Interviewer: The target is a Roadblock/LAMTOR2 domain-containing protein from Saprolegniaceae, possibly just one domain of it: MAVSSWDEASLPWAKFVEDLRVTGSHGPMFAGIIVFNPQGTVLHEEGWFNTTDAASKAALFAASTDDAMAISTIALGSDAFQVVRNDFGNLGAVGRHQRTGLLTQRSRIGVVATVIAWPHRLTTTWATMEAFGHRLRSAS

The starting design is an 86-residue minibinder: QLKEKELREMILIKLFEAQNADEEEEDEIINELLDLADEVENIKKFMRLMRDGFEIMLKKYSGVDEKKFEKFMKRFMKRREKRKKQ

Here is the predicted structure of the unmutated complex.
């Protein structure tokens, strides 16, 4: 086993997920939160993702780790999310049929994805998700 | 001051969101674009960035309504003129 300064047992995913439970005047900012380990295993899921099938979650993980940036649409739940921003695997996508958005942040220890719904939009939530991603990457 | 890359991305996202927007949501998006336009020195440059975003949308999103986009742009410009007179 390789020696590492990182200890998975000391990384409190519950605390990271709690940082995403941001609320405002219209309720929770993120309608769904899902956490994948580096192999794509779901470590946590809540809200919107509770009704999403396993194949859709696997496709989301694959899109979030596609360094070639080949994936432009992610079928997830009852919608297709059109990728409109991709910062080295950190995705922003807009639902084609519903007033939804999908945001992802990639790190060495996994991927976190969130879904937003109106009145929340990508342009009003991107900075929060990006700041979370920076904190996640710094702690890992 | 927004970097041009960030401004292009913000505009593109708002244009995608507008495609499925109802009237109330469209008004909100127009107001947000007006706020961005106020930060740009040259409205012609801002309008070019809007056109660039629409071209990208055409390449990535089937069923884009060009007439809806032209109506959206006219509505944006009309509201900008009204806003500056107030």
């Amino acid at each position: 086993m390789a020696v590492s300064s990182w200890d998975e047992a000391s990384l409190p995913w519950a605390k990271f997920v709690e940082d995403l439970r941001v609320t405002g005047s219209h309720g929770p900012m993120f309608a769904g939160i899902i956490v994948f380990n580096p192999q794509g295993t779901v470590l946590h899921e809540e809200g919107w993702f509770n009704t999403t099938d396993a194949a859709s979650k696997a496709a989301l993980f694959a899109a979030s780790t596609d360094d070639a940036m080949a994936i432009s649409t992610i079928a997830l739940g009852s919608d297709a999310f059109q990728v409109v921003r991709n910062d080295f695997g950190n995705l922003g996508a807009v639902g084609r049929h519903q007033r939804t958005g999908l945001l992802t942040q990639r790190s060495r220890i996994g991927v976190v994805a969130t879904v937003i719904a109106w009145p929340h939009r990508l342009t009003t939530t991107w900075a929060t998700m990006e700041a979370f991603g920076h904190r996640l990457r710094s702690a890992s | 001051q927004l970097k041009e890359k960030e401004l292009r991305e913000m505009i593109l996202i708002k244009l995608f969101e507008a495609q499925n927007a109802d009237e109330e949501e469209e008004d909100e998006i127009i107001n947000e674009l007006l706020d961005l336009a106020d930060e740009v020195e040259n409205i012609k440059k801002f309008m070019r960035l809007m056109r660039d975003g629409f071209e990208i949308m055409l390449k990535k999103y089937s069923g884009v309504d060009e007439k809806k986009f032209e109506k959206f742009m006219k509505r944006f410009m009309k509201r900008r003129e009204k806003r500056k007179k107030q």

How does it sit?

Designer: Every structure and outcome here is computed, and none is measured in an assay. The binder's first helix lays Ile13 and Phe16 across a patch that includes target Val84, Val94 and Leu122. Acidic binder residues pair with target Arg85, Arg99 and Arg121, while binder Tyr61 reaches from a loop to target Arg96.

Interviewer: What happens with Glu9Asp/Glu25Leu in the binder?

Designer: Glu9 pairs with target Arg85, and Glu25, on helix 2, pairs with target Arg99 and rests against Trp118. Predicted binding is about the same, so the starting design remains the current lead. The variant has no dependable pose to interpret.

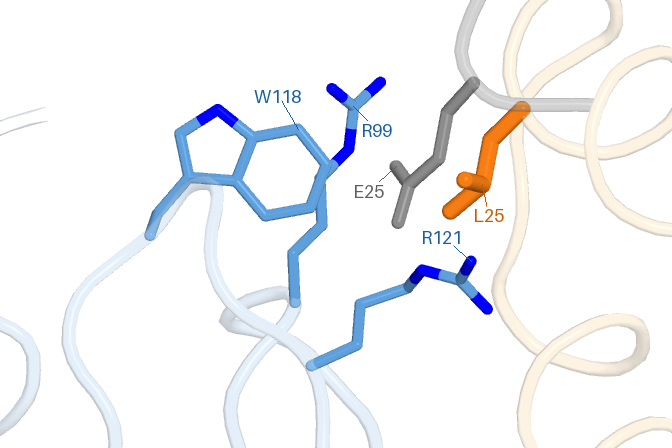
Glu25Leu near target Arg99, Trp118 and Arg121, with the old side chain gray, the new one orange and target residues blue. Here and below, any dashes link polar atoms that lie close in one sampled model; some don't hold up in repeat predictions, and the text doesn't count them.

Interviewer: And Leu12Met/Glu17Phe/Asn20Phe?

Designer: On helix 1, Leu12 grazes target Val84, Asn20 brushes the target's Arg96 loop, and Glu17 bonds to target Arg121 and the Leu122 backbone. Computed binding goes down. The pose is uncertain, though losing Glu17's polar contacts may contribute.

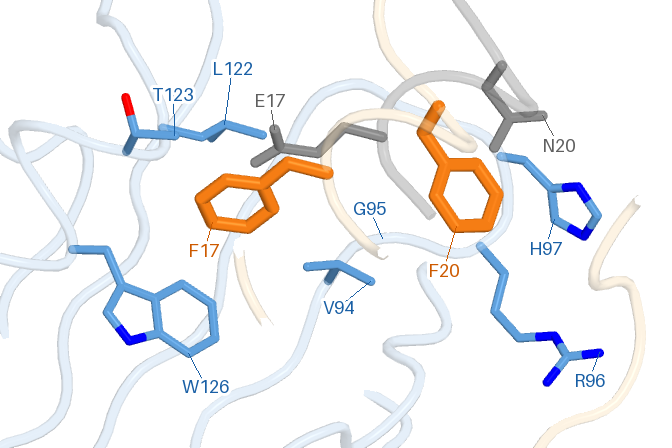
Glu17Phe/Asn20Phe with target Val94, Arg96, Leu122 and Thr123.

Interviewer: What about Glu9Phe/Phe16Leu/Glu28Val?

Designer: Glu9 has its salt bridge to target Arg85, Phe16 covers target Gln82, Val84 and Val94, and Glu28 skims target Trp118 and Arg121. Predicted binding is much stronger, and this becomes the current lead. Phe9 lies against target Val84, Arg85 and Trp126, while binder Glu6 takes over the salt bridge. Leu16 keeps target Val94, and Val28 just reaches target Arg121. Burying more nonpolar surface may help, but no mutation can be credited alone.

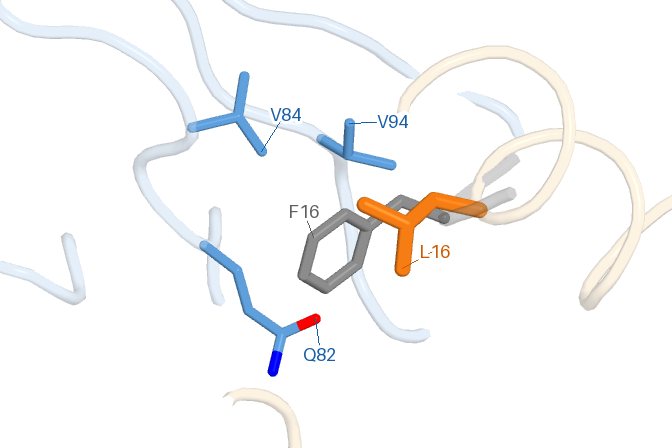
Phe16Leu with target Gln82, Val84 and Val94.

Interviewer: How does Phe9Trp/Glu32His fare?

Designer: Phe9 sits by target Trp126, and Glu32, on helix 2, pairs with target Arg121. The modelled interaction gets much weaker, with no reliable pose. Tryptophan may be too bulky, or the lost negative charge may matter.

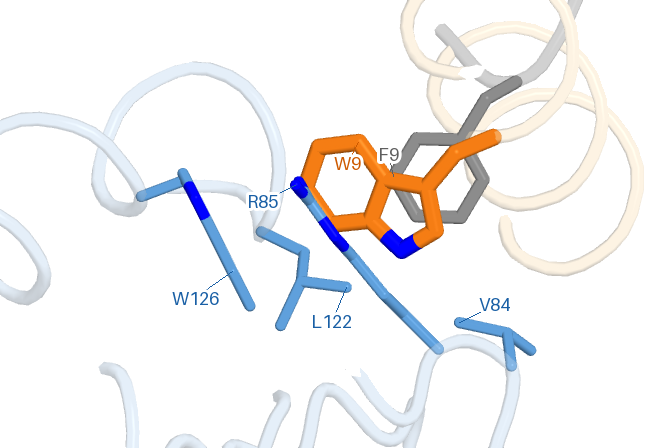
Phe9Trp with target Val84, Arg85, Leu122 and Trp126.

Interviewer: And Phe9Glu/Lys14Glu?

Designer: Phe9 contacts target Val84, Arg85 and Trp126, while Lys14 touches target Thr123, close to the like charge of Arg121. Computed binding hardly moves, and the current lead stays. Glu9 pairs with target Arg85, which binder Glu6 releases, and Glu14 pairs with target Arg121. Better charge matching may offset the lost ring.

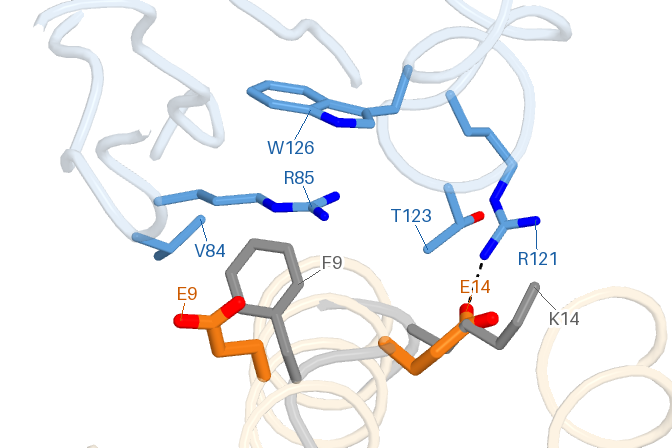
Phe9Glu/Lys14Glu with target Arg85, Arg121, Thr123 and Trp126.

Interviewer: What does Glu25Val/Glu32Tyr do?

Designer: These glutamates pair with target Arg99 and Arg121, respectively. Predicted binding is far weaker. The binder cannot be placed with confidence, plausibly because helix 2 loses both charged anchors.

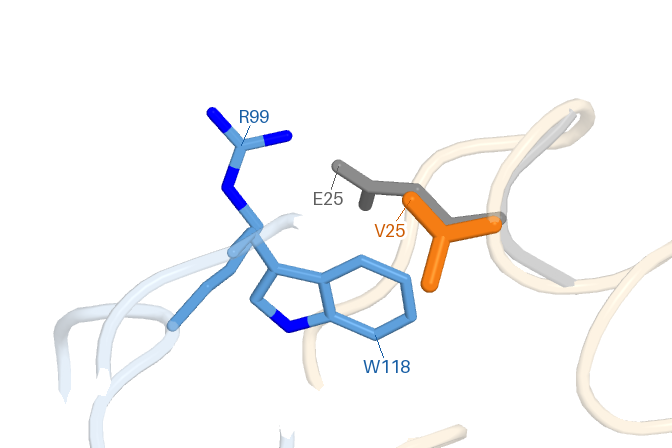
Glu25Val, overlaid on the earlier pose, with target Arg99 and Trp118.

Interviewer: And Phe9Leu/Leu16Val?

Designer: Phe9 spans target Val84, Arg85 and Trp126, and Leu16 meets target Val94. The modelled interaction is essentially unchanged, so neither mutation is kept. Leu9 still reaches target Arg85 and Trp126, and Val16 contacts target Gln82, Val84 and Val94. Smaller nonpolar side chains seem tolerable here, perhaps because their neighbors add packing.

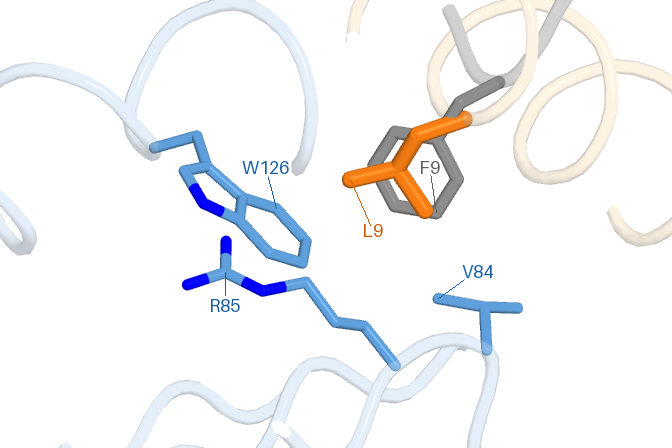
Phe9Leu with target Val84, Arg85 and Trp126.

Interviewer: What about Lys14Arg/Glu32Gln?

Designer: Both lie near target Arg121, Lys14 as a like charge and Glu32 as a salt-bridge partner. Computed binding goes down sharply, leaving no trustworthy pose. Removing an acid while keeping a positive charge probably suits that arginine poorly.

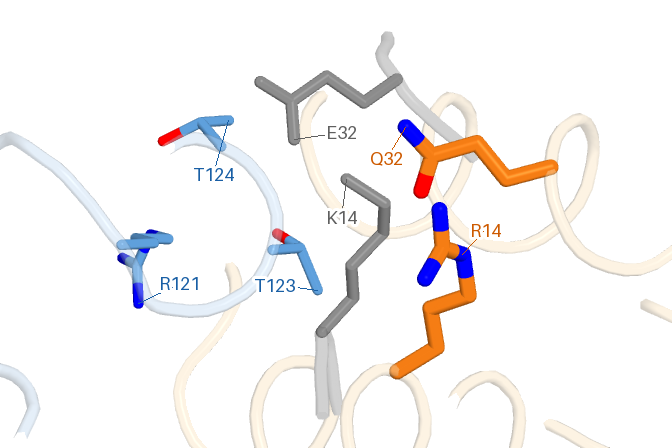
Lys14Arg/Glu32Gln with target Arg121, Thr123 and Thr124.

Interviewer: And Arg48Lys/Ser62Glu?

Designer: Arg48, on helix 3, has no lasting contact with the target, and loop residue Ser62 grazes target Gln82 and Arg96. Predicted binding is stronger, and both mutations join the current lead. Glu62 forms a salt bridge with target Arg96 and a backbone hydrogen bond to Gln82. Lys48 still has no steady partner, so the new acid is the likelier cause.

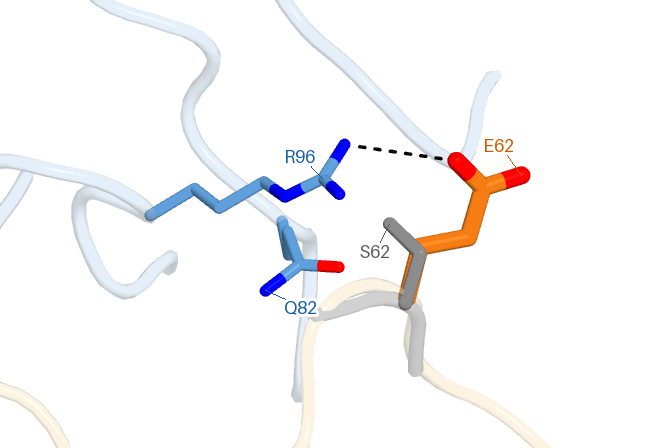
Ser62Glu with target Gln82 and Arg96.

Interviewer: How about Phe9Ile/Tyr61His?

Designer: Phe9 covers target Val84, Arg85 and Trp126. Tyr61 now rests on target Gln82 and Val84 and bonds to the Val83 backbone. The modelled interaction gets weaker. Ile9 retains only target Arg85, and His61 only target Gln82, with a hydrogen bond, suggesting that the smaller pair covers this surface less well.

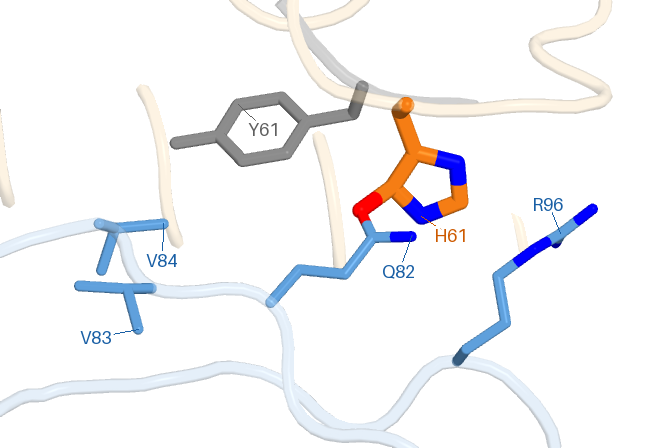
Tyr61His with target Gln82, Val83, Val84 and Arg96.

Interviewer: And Phe9Ser/Glu17Gln/Glu25Lys?

Designer: Phe9 occupies the same patch, Glu17 bonds to target Arg121, Leu122 and Thr123, and Glu25 pairs with target Arg99. Computed binding goes down steeply. No clear pose emerges, but the variant gives up a ring and two acids, and Lys25 may repel target Arg99.

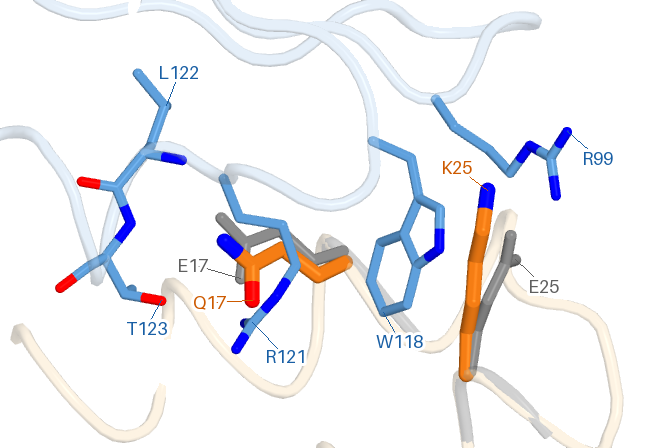
Glu17Gln/Glu25Lys, overlaid on the earlier pose, with target Arg99, Trp118 and Arg121.

Interviewer: What comes of Glu6Lys/Met10Phe?

Designer: On helix 1, Glu6 pairs with target Arg85, and Met10 lightly touches target Thr123. Predicted binding is much weaker. Lys6 finds no stable partner, Phe10 settles against target Thr123, and binder Glu17 loses its hydrogen bonds to that threonine. Both charge reversal and crowding could contribute.

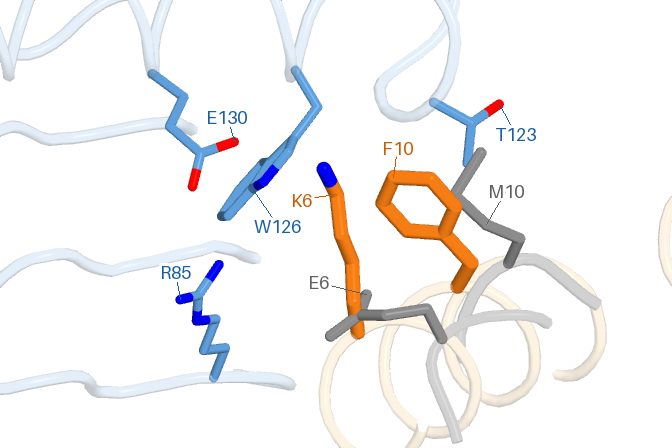
Glu6Lys/Met10Phe with target Arg85, Thr123, Trp126 and Glu130.

Interviewer: And Glu25Lys/Glu32Lys?

Designer: These acids tie helix 2 to target Arg99 and Arg121. The modelled interaction gets far weaker, and the pose is unresolved. Two attractions presumably become repulsions.

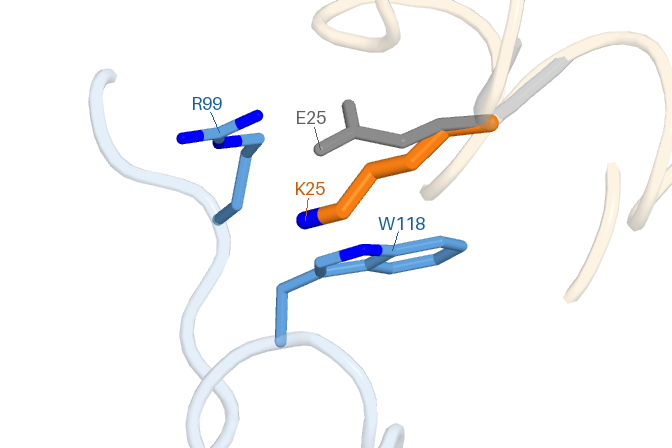
Glu25Lys, overlaid on the earlier pose, with target Arg99 and Trp118.

Interviewer: What about Glu25Ile/Gly63Ser?

Designer: Glu25 contacts target Arg99 and Trp118, while loop residue Gly63 skims target Arg96. Computed binding goes down a long way. Ile25 keeps target Trp118, but its position and binder Asp22 both lose their salt bridges to target Arg99. Ser63 remains peripheral, so lost charge pairing seems likelier, although replacing glycine could also alter the loop.

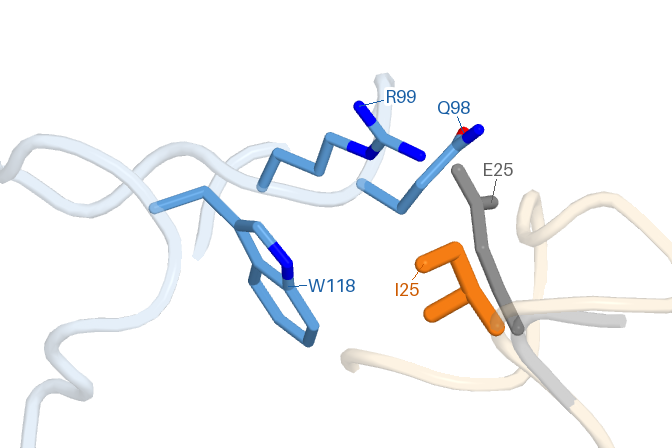
Glu25Ile, with the old binder overlaid on the new pose, near target Gln98, Arg99 and Trp118.

Interviewer: And Leu12Gln/Lys14Asp?

Designer: Leu12 has no consistent contact now, and Lys14 rests on target Thr123 beside Arg121. Computed binding goes up, making this the current lead. Gln12 lies against target Val84, Asp14 pairs with target Arg121, and binder Glu32 gains a hydrogen bond to target Thr123, though Glu17 loses its bonds to the target backbone. Turning repulsion into attraction is a plausible reason, but the mutations are not separated.

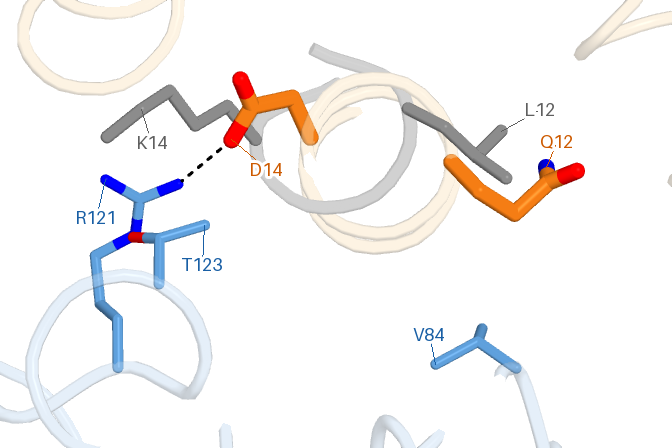
Leu12Gln/Lys14Asp with target Val84, Arg121 and Thr123.

Interviewer: How does Glu6Lys/Tyr61His compare?

Designer: Glu6 pairs with target Arg85, and Tyr61 contacts target Gln82 and the Val83 backbone. Predicted binding is weaker. His61 preserves those contacts and adds target Ser72, whereas Lys6 loses the salt bridge, which points toward the charge reversal.

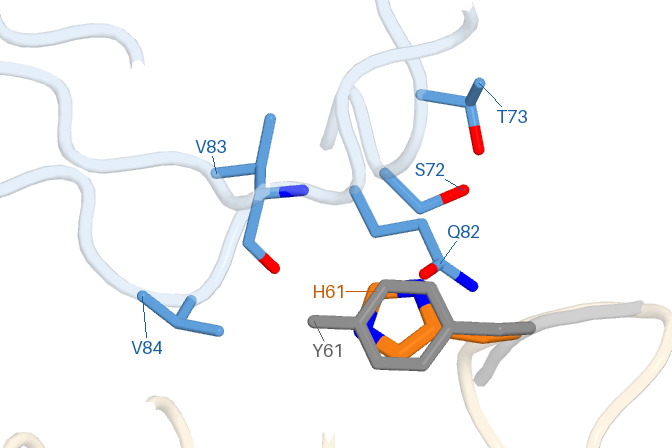
Tyr61His with target Ser72, Gln82 and Val83.

Interviewer: And Ile13Leu/Tyr61Ser?

Designer: Ile13 nestles against target Leu122 and Thr123, while Tyr61 holds the target strand at Gln82 and Val83. The modelled interaction gets much weaker. Leu13 keeps its contacts and adds target Val84, but Ser61 scarcely reaches target Gln82, and binder Lys60 lets go of target Ser72 and Val83. The ring may help seat that whole segment.

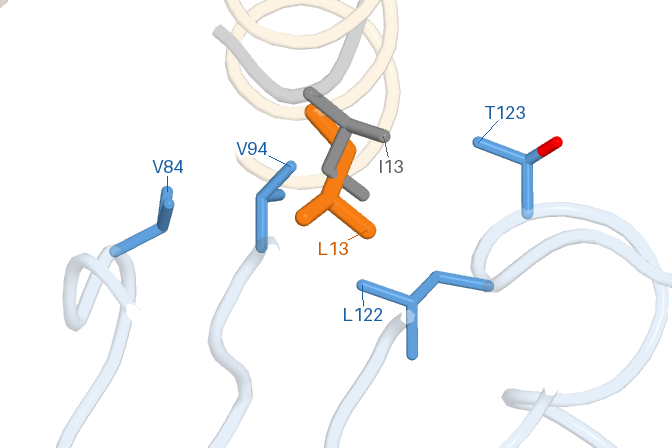
Ile13Leu with target Val84, Val94, Leu122 and Thr123.

Interviewer: What happens with Glu6Asp/Glu17Tyr?

Designer: These glutamates pair with target Arg85 and Arg121, respectively. Computed binding stays about level, and the current lead is retained. Asp6 only brushes target Arg85, while Tyr17 spreads over target Val94, Arg99, Thr100, Trp118 and Arg121 and bonds to the Leu122 backbone. That packing may compensate for the lost salt bridges, including binder Asp14's.

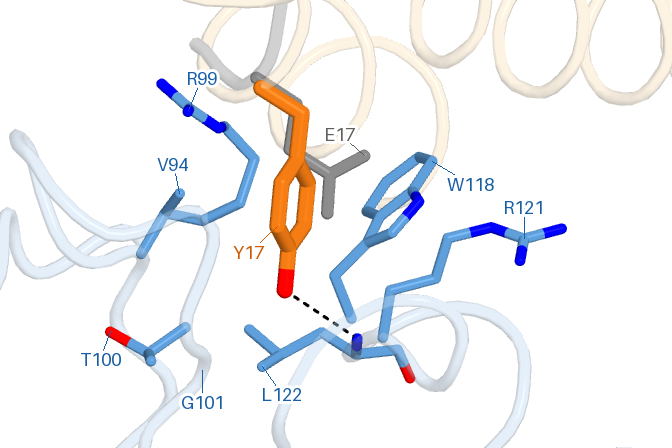
Glu17Tyr with target Val94, Arg99, Trp118, Arg121 and Leu122.

Interviewer: And Glu17Arg/Val28His/Glu62Gln?

Designer: Glu17 pairs with target Arg121, Val28 leans on target Trp118, and Glu62 now makes a backbone hydrogen bond to target Arg96. Predicted binding is far weaker. There is no convincing pose, but trading acids for neutral or positive groups probably suits this arginine-rich face badly.

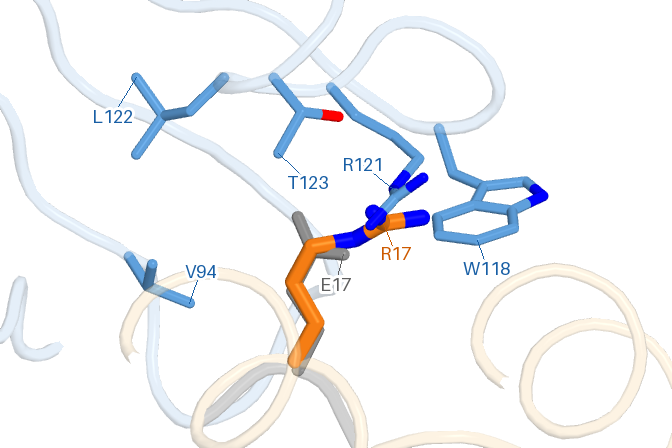
Glu17Arg, overlaid on the earlier pose, with target Val94, Trp118 and Arg121.

Interviewer: Which design is best overall?

Designer: The one carrying Glu9Phe/Leu12Gln/Lys14Asp/Phe16Leu/Glu28Val/Arg48Lys/Ser62Glu. Its predicted binding is much stronger than the starting design's, and its interface is confidently modelled.

Its sequence is: QLKEKELRFMIQIDLLEAQNADEEEEDVIINELLDLADEVENIKKFMKLMRDGFEIMLKKYEGVDEKKFEKFMKRFMKRREKRKKQ

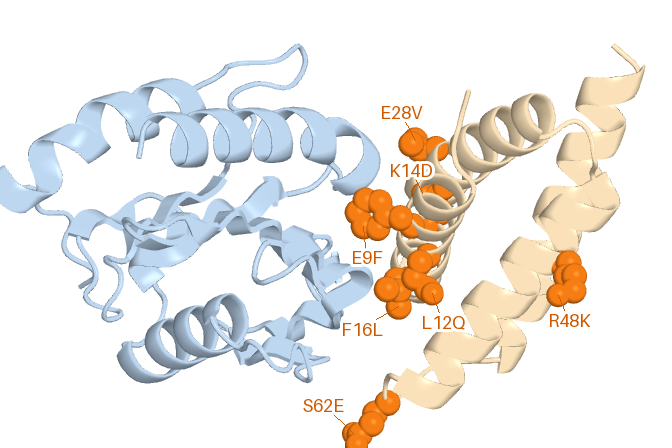
The final complex, with the target pale blue, the binder pale orange and side chains that differ from the start as orange spheres.

Interviewer: So what does this target want from a binder?

Designer: The predictions favor a nonpolar center surrounded by acids. Binder Glu6 faces target Arg85, Glu25 faces target Arg99, and Glu62 lies by target Arg96, while Asp14, Glu17 and Glu32 gather around target Arg121. Between them, binder Phe9, Ile13 and Leu16 cover target Val84, Val94, Leu122 and Trp126. Binder Val28 meets target Trp118, and a ring at binder position 61, preferably tyrosine, suits the target strand at Gln82.

There is some latitude: variants with leucine or glutamate at 9, valine at 16 or tyrosine at 17 hold level in their particular combinations. The predictions disfavor positive charges at 6, 17, 25 and 32, and serine at 61. Every variant lacking Glu32 has much weaker predicted binding, as do those lacking Glu25, apart from the leucine variant of the starting design. Because the mutations always come in groups, each single-position preference remains an inference.